# Substitutions in a minibinder against a cupin type-2 domain-containing protein

The target was a cupin type-2 domain-containing protein: MTVPRKINLVQAATDTIKAVWQPHIAGDINDSQVKIAKFGEVFDWHAHANEDEGFLVLQGRIAIDFRDGVVELGEGEFLVVPKSVEHRPRALTHEPIVLMVEPSTTINTGTATSSTRTVTELNRL

Starting binder: MTAKERFLAAKRRFDELLPREDDLSPAEKAEFPRLERIEVAYGTREYLKERARRYGGPLAALLQ

A model of the two together, with the target as the first chain:
Amino acid sequence: MTVPRKINLVQAATDTIKAVWQPHIAGDINDSQVKIAKFGEVFDWHAHANEDEGFLVLQGRIAIDFRDGVVELGEGEFLVVPKSVEHRPRALTHEPIVLMVEPSTTINTGTATSSTRTVTELNRL
Amino acid sequence: MTAKERFLAAKRRFDELLPREDDLSPAEKAEFPRLERIEVAYGTREYLKERARRYGGPLAALLQ
Repeated sequence: MTVPRKINLVQAATDTIKAVWQPHIAGDINDSQVKIAKFGEVFDWHAHANEDEGFLVLQGRIAIDFRDGVVELGEGEFLVVPKSVEHRPRALTHEPIVLMVEPSTTINTGTATSSTRTVTELNRL
Repeated sequence: MTAKERFLAAKRRFDELLPREDDLSPAEKAEFPRLERIEVAYGTREYLKERARRYGGPLAALLQ
């Protein structure tokens, strides 16, 4: 066993993530993962039937559209989208860096099964 | 027109189109990338100003 290594998530995202909407695994916590992504132009409307999803903005600003309204999140702000709730995230600044916490079973496009943005094999930081 | 006015107009137009996204004409669909770009450009500049003010305050002066 070695001492765990820390990750500067903003720096790692800046250095490693080459495209918007390409989540990378920052680490595993039990059956959940901490993921990081750069957000971009409006994503797909989708829901996750069996997974809650936490969003924490590390840099920049985003909006998450819901059928009933919009929630904007800035640096340090956090929101949980409960399972089965349809939502659509989008950037409000250039390539915001967002941390997500969700079960390892979560597929980014969820119920949008025909999306070209589906990522099933994630790189690790 | 000021940058803020352009931003507010783009945001307003985006919000008008969003509820009927499934029924947009080709011309209306083509507006989305432009409206998003305007919103992101302005949002980015305002975010950077706010960040500079927040991290350039008294603590930053003490660390220089």

All structures and changes in binding described here were computed, not measured.

## Trial 1: F14Q, L18Y, Y55H

In binder helix 1, Phe14 rested against target Arg90, and Leu18 grazed Asp65 and Arg88; in helix 2, Tyr55 brushed target Glu75. In summary, the predicted change was about neutral, and the starting design remained the incumbent. Gln14 hardly reached Arg90 and His55 had no lasting partner, but Tyr18 met target Val70, perhaps compensating.

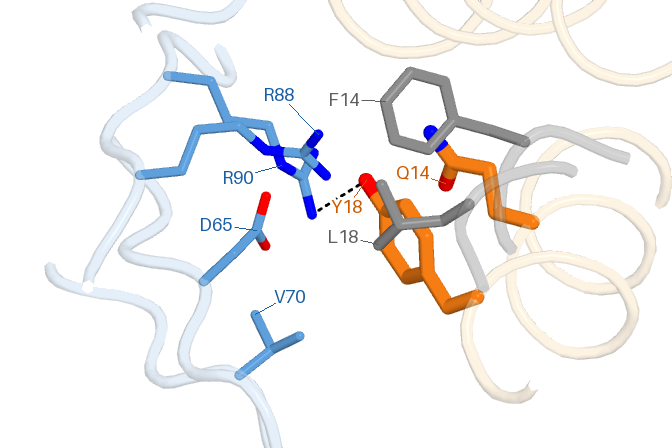
L18Y and F14Q near target Asp65, Val70, Arg88 and Arg90, with old side chains gray, new ones orange and target residues blue. These views use one predicted model apiece and draw its polar contacts as dashes; the text follows the consensus of the predictions, so the two can differ.

## Trial 2: E21L, G43E

Binder loop residue Glu21 formed a salt bridge with target Arg88, while Gly43 in helix 2 skimmed target Leu92 and Thr93. Computed against the incumbent, the outcome was strongly negative for binding. No reliable pose emerged, so contacts could not explain why.

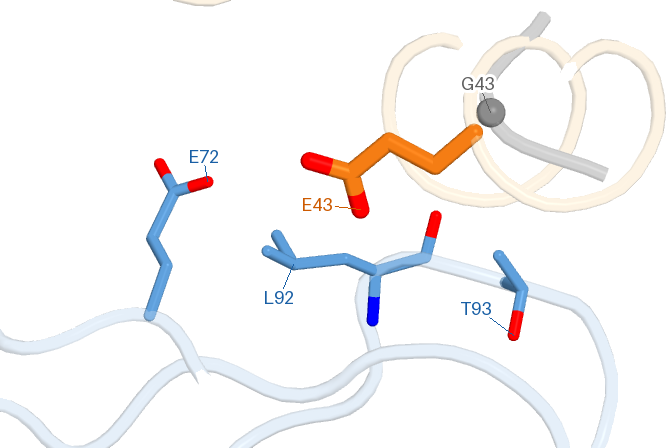
G43E, overlaid on the earlier pose, near target Glu72, Leu92 and Thr93.

## Trial 3: G43E, R54Y

G43E now accompanied replacement of Arg54, the helix 2 partner of target Glu75. The variant was predicted to lower affinity. Glu43 paired with target Arg61 and touched Leu92 but approached Glu72, while Tyr54 held no contact. Repulsion and the lost salt bridge may have outweighed the new pairing.

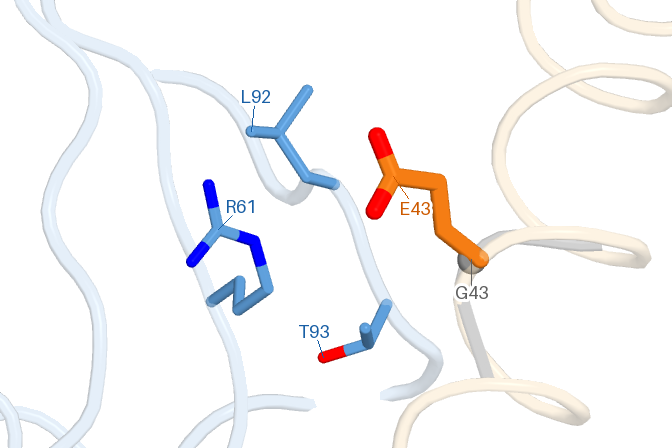
G43E beside target Arg61, Leu92 and Thr93.

## Trial 4: F14G, Y47H

Phe14 lay against target Arg90. Tyr47, in helix 2, covered target Gln59, Gly60 and Thr93 and hydrogen-bonded to the Gly60 backbone. Predicted affinity declined steeply from the incumbent. The binder could not be placed confidently; shrinking two aromatic side chains plausibly removed too much packing surface.

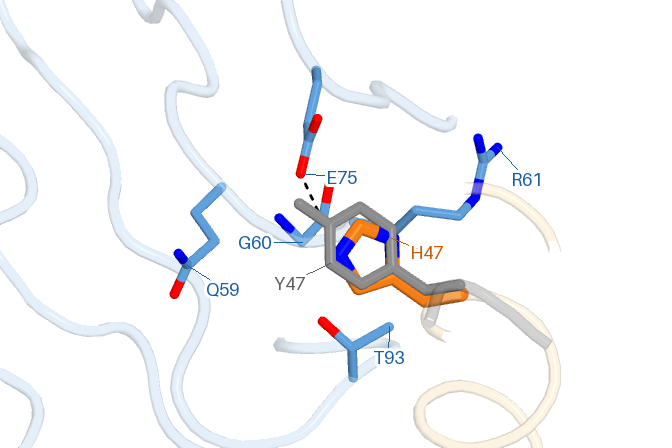
Y47H among target Gln59, Gly60, Arg61, Glu75 and Thr93.

## Trial 5: Y47F, R54K, Y55H

These substitutions altered the binder tyrosine bonded to target Gly60, the arginine paired with Glu75 and the tyrosine grazing Glu75. Compared with the incumbent, the binder lost predicted affinity. Phe47 still packed but, lacking a hydroxyl, lost the hydrogen bond, and neither Lys54 nor His55 engaged steadily. Keeping ring and charge was apparently insufficient.

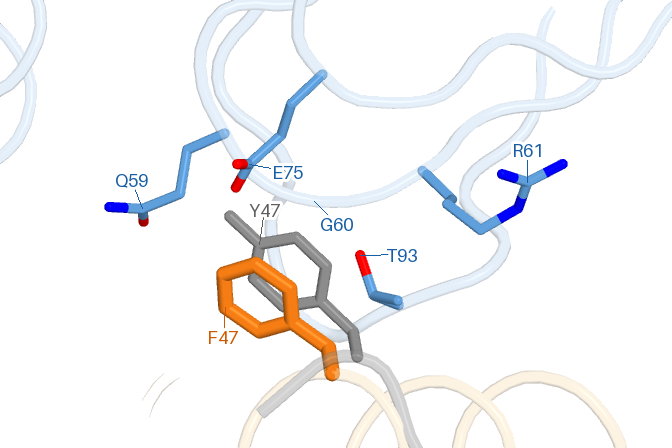
Y47F beside target Gln59, Gly60 and Glu75.

## Trial 6: F14E, R51V

Phe14 leaned on target Arg90, and Arg51 in helix 2 lightly touched target Gln59 and Glu75. The prediction amounted to a large setback, with no dependable pose. Glutamate might seem a natural partner for Arg90, but nearby target Asp65 could repel it; R51V may also have contributed.

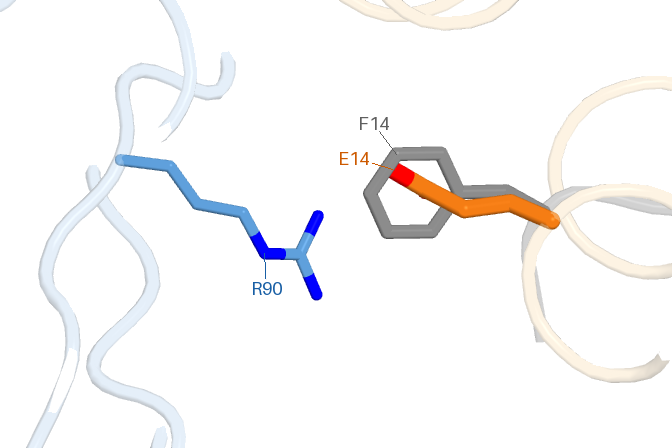
F14E, superposed on the earlier pose, beside target Arg90.

## Trial 7: L18V, E39D, Y47L

Leu18 skimmed target Asp65 and Arg88, Glu39 in helix 2 paired with target Arg90, and Tyr47 held target Gly60. The computed binding outcome was sharply negative, and placement was uncertain. Leucine cannot supply tyrosine's hydrogen bond, though any of the three shortened side chains could have mattered.

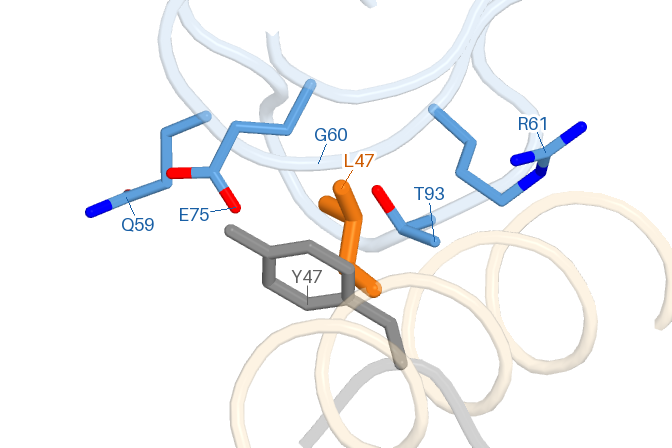
Y47L, laid onto the earlier pose, near target Gln59, Gly60 and Thr93.

## Trial 8: L18Y, G43W

Two marginal binder contacts became aromatic: Leu18, by target Asp65 and Arg88, and Gly43, by target Leu92 and Thr93. The variant was modelled as affinity-lowering, without a trustworthy pose. Since Tyr18 had been tolerated in trial 1, crowding by tryptophan seemed the likelier cause.

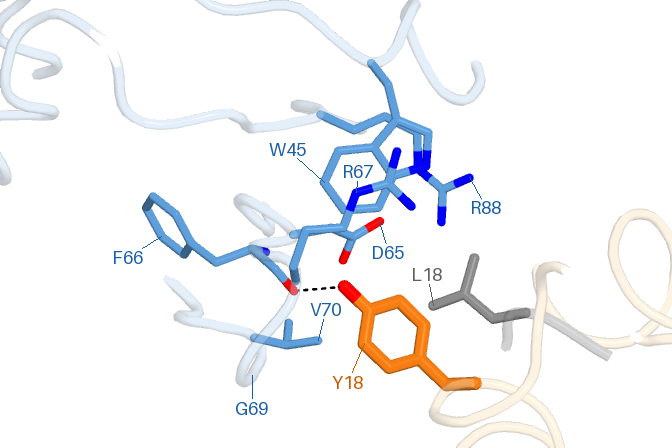
L18Y near target Trp45, Asp65, Val70 and Arg88.

## Trial 9: F14D, V40L

Phe14 contacted target Arg90, while Val40 in helix 2 nestled against target Leu92, Thr93 and His94. Expected affinity fell far below the incumbent's. The pose was unresolved, but a second failure with an acid at 14 suggested a poor match there; leucine might also have overfilled valine's space.

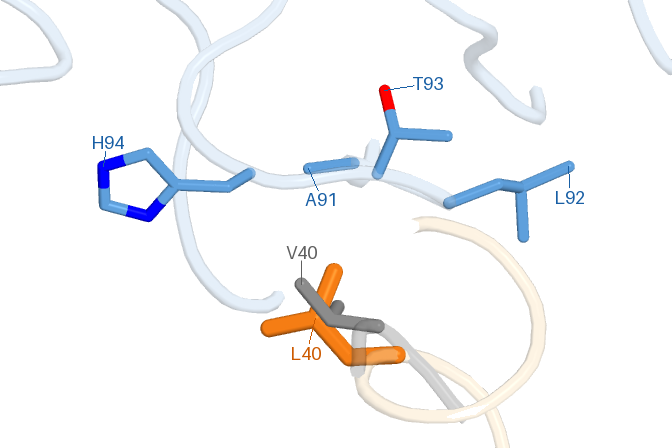
V40L against target Ala91, Leu92, Thr93 and His94.

## Trial 10: F14Y, L59A

Phe14 packed against target Arg90, whereas Leu59 in helix 3 had no stable target contact. Relative to the incumbent, this binder gained predicted affinity, and both substitutions were carried forward. Tyr14 kept the packing, extended it to target Asp65 and hydrogen-bonded to Asp65, Arg88 and Arg90. Ala59 remained unengaged, so the likelier explanation was a hydroxyl that could both donate and accept bonds in this charged patch, although F14Y was not tested alone.

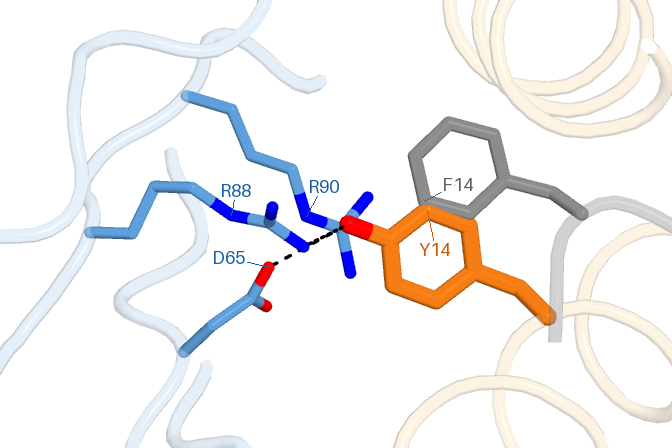
F14Y with target Asp65, Arg88 and Arg90.

## Trial 11: E21L, K29R, P33R

Glu21 paired with target Arg88 and hydrogen-bonded to Trp45; binder Lys29 and Pro33, in helix 2, had no steady partners. Overall, the prediction was an improvement, making this the incumbent.

Leu21 and binder Phe32 now packed against target Val42, and Leu18 against target Arg88, while neither new arginine engaged. Binder Lys11 lost its salt bridge to target Glu72, and Tyr14 its bonds to Asp65 and Arg88. Nonpolar packing may have repaid those losses. E21L had also appeared in trial 2, so its value probably depended on the accompanying residues.

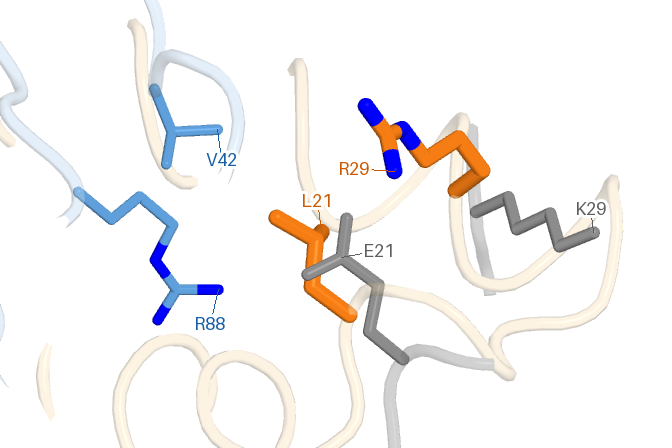
E21L and K29R near target Val42 and Arg88, with the old binder laid onto the new pose.

## Trial 12: R33K, G43A, R51H

Binder Arg33 was unengaged, Gly43 grazed target Leu92 and Thr93, and Arg51 by now paired with target Glu75. Against the incumbent, the computed result was strongly negative for binding. The pose changed: Lys33 paired with target Asp44, while Ala43 and His51 merely brushed target Arg90 and Arg61, respectively. The added methyl or the lost salt bridge could have unseated helix 2.

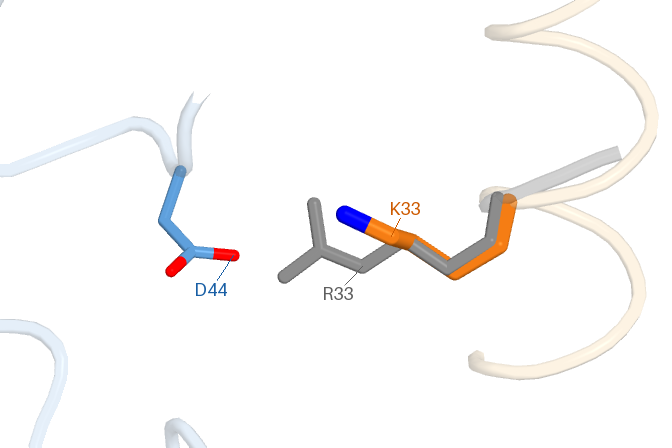
R33K beside target Asp44, with the old binder superposed on the new pose.

## Trial 13: Y14L, L18K, D22G

Tyr14 now only skimmed target Arg90, Leu18 rested on target Arg88, and binder loop residue Asp22 lacked a partner. The variant was predicted to lower affinity greatly. Leu14 and Gly22 made no sustained contact, and Lys18 lay against Arg90, where like charges probably repelled.

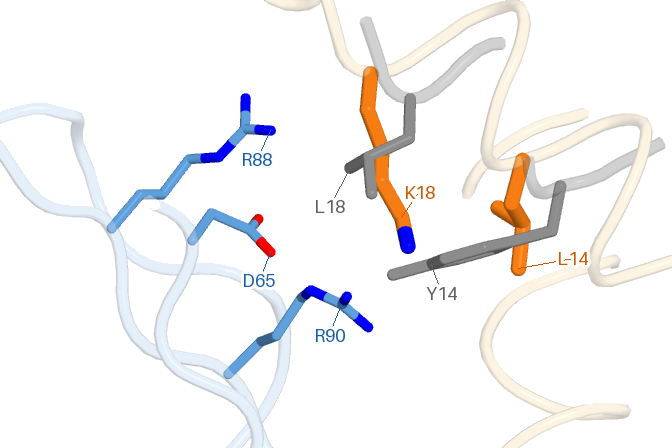
L18K and Y14L near target Asp65, Arg88 and Arg90.

## Trial 14: Y14Q, R33H

Of these two binder residues, only Tyr14 touched the target, lightly, at Arg90. Modelled affinity dropped sharply from the incumbent. Gln14 still grazed Arg90, His33 hydrogen-bonded to target Glu41, and Leu18 traded packing on Arg88 for a backbone hydrogen bond. Glutamine had been tolerated alongside Tyr18 in trial 1, so this region may need one aromatic ring, but the contacts hardly explained so large a drop.

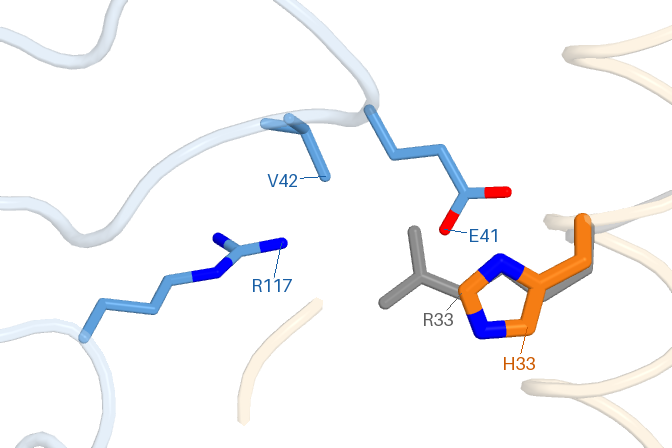
R33H near target Glu41, Val42 and Arg117.

## Trial 15: L18F, F32Y

Leu18 lay on target Arg88, and Phe32 in helix 2 on target Val42. Compared with the incumbent, the binder showed a large predicted loss of affinity. Both contacts persisted, and Phe18 also reached target Arg90, leaving no evident explanation.

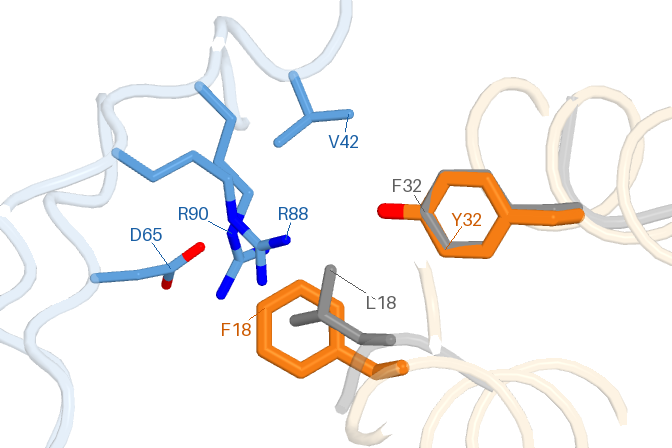
L18F and F32Y with target Val42, Asp65, Arg88 and Arg90.

## Trial 16: E36D, E39T

In helix 2, Glu36 pressed against like-charged target Glu41 and hydrogen-bonded to the Val42 backbone; Glu39 now just brushed target Arg90 and Leu92. The predicted result was an improvement, and both substitutions were kept. Asp36 stayed against Glu41 without the backbone bond, Thr39 grazed Leu92, and binder Arg29 gained a salt bridge to Glu41. The shorter acid may have made room for that pairing, though neither substitution was isolated.

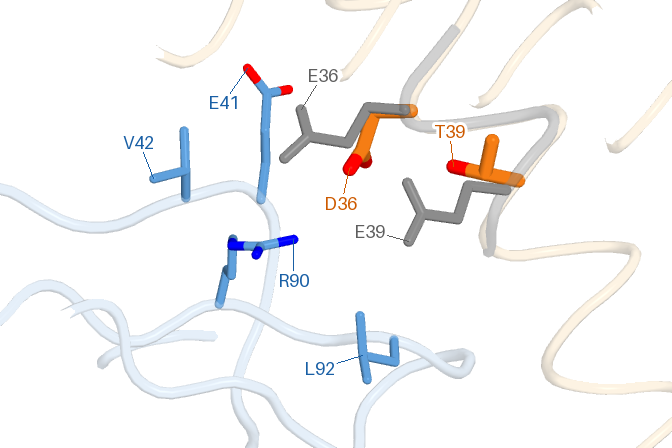
E36D and E39T near target Glu41, Val42, Arg90 and Leu92.

## Trial 17: V40T, T44H, Y47L

Along helix 2, Val40 packed against target Thr93 and His94, Thr44 bonded to the His94 backbone, and Tyr47 bonded to target Gly60 and Glu75. Computed binding was far poorer than the incumbent's, with no credible pose. Disturbing three neighbouring contacts together probably undermined the helix's footing.

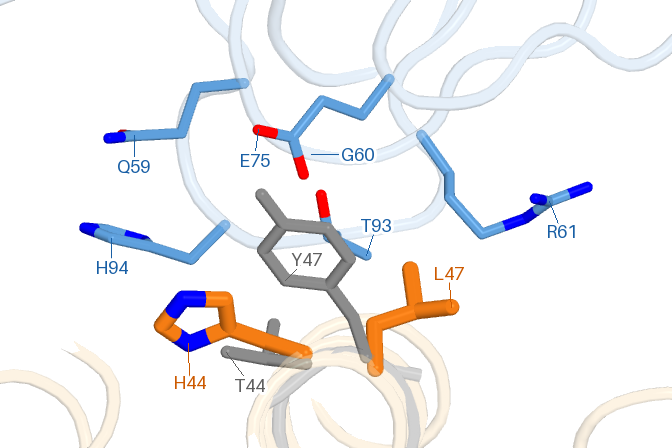
Y47L and T44H, overlaid on the earlier pose, near target Gly60, Glu75, Thr93 and His94.

## The final design and what the target favored

The best design came from trial 16: MTAKERFLAAKRRYDELLPRLDDLSPAERAEFRRLDRITVAYGTREYLKERARRYGGPAAALLQ

It carried F14Y, E21L, K29R, P33R, E36D, E39T and L59A, and was predicted to bind far better than the start, with a confidently modelled interface.

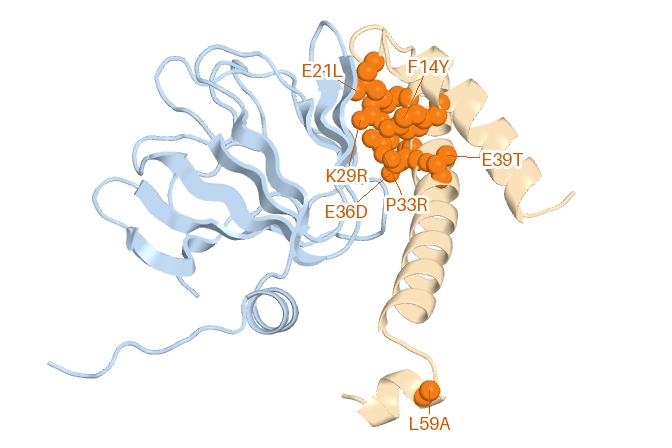
The final complex, with the target pale blue, the binder pale orange and substituted side chains as orange spheres.

The predictions favored conserving the binder's helix 2 contacts: compact, nonpolar Val40 against target Thr93 and His94, Thr44 bonded to the His94 backbone, and Tyr47 offering both ring and hydroxyl around target Gly60. They also favored nonpolar Leu21 and Phe32 on target Val42, Leu18 along target Arg88 and Arg90, and arginines at 29 and 51 opposite target Glu41 and Glu75. Tyrosine fared best at 14, although its hydrogen bonds did not persist.

The predictions disfavored replacing binder Tyr47, enlarging Gly43, putting an acid at 14 or setting lysine at 18 beside the target's arginines. Because substitutions always came in groups, each preference remains an inference.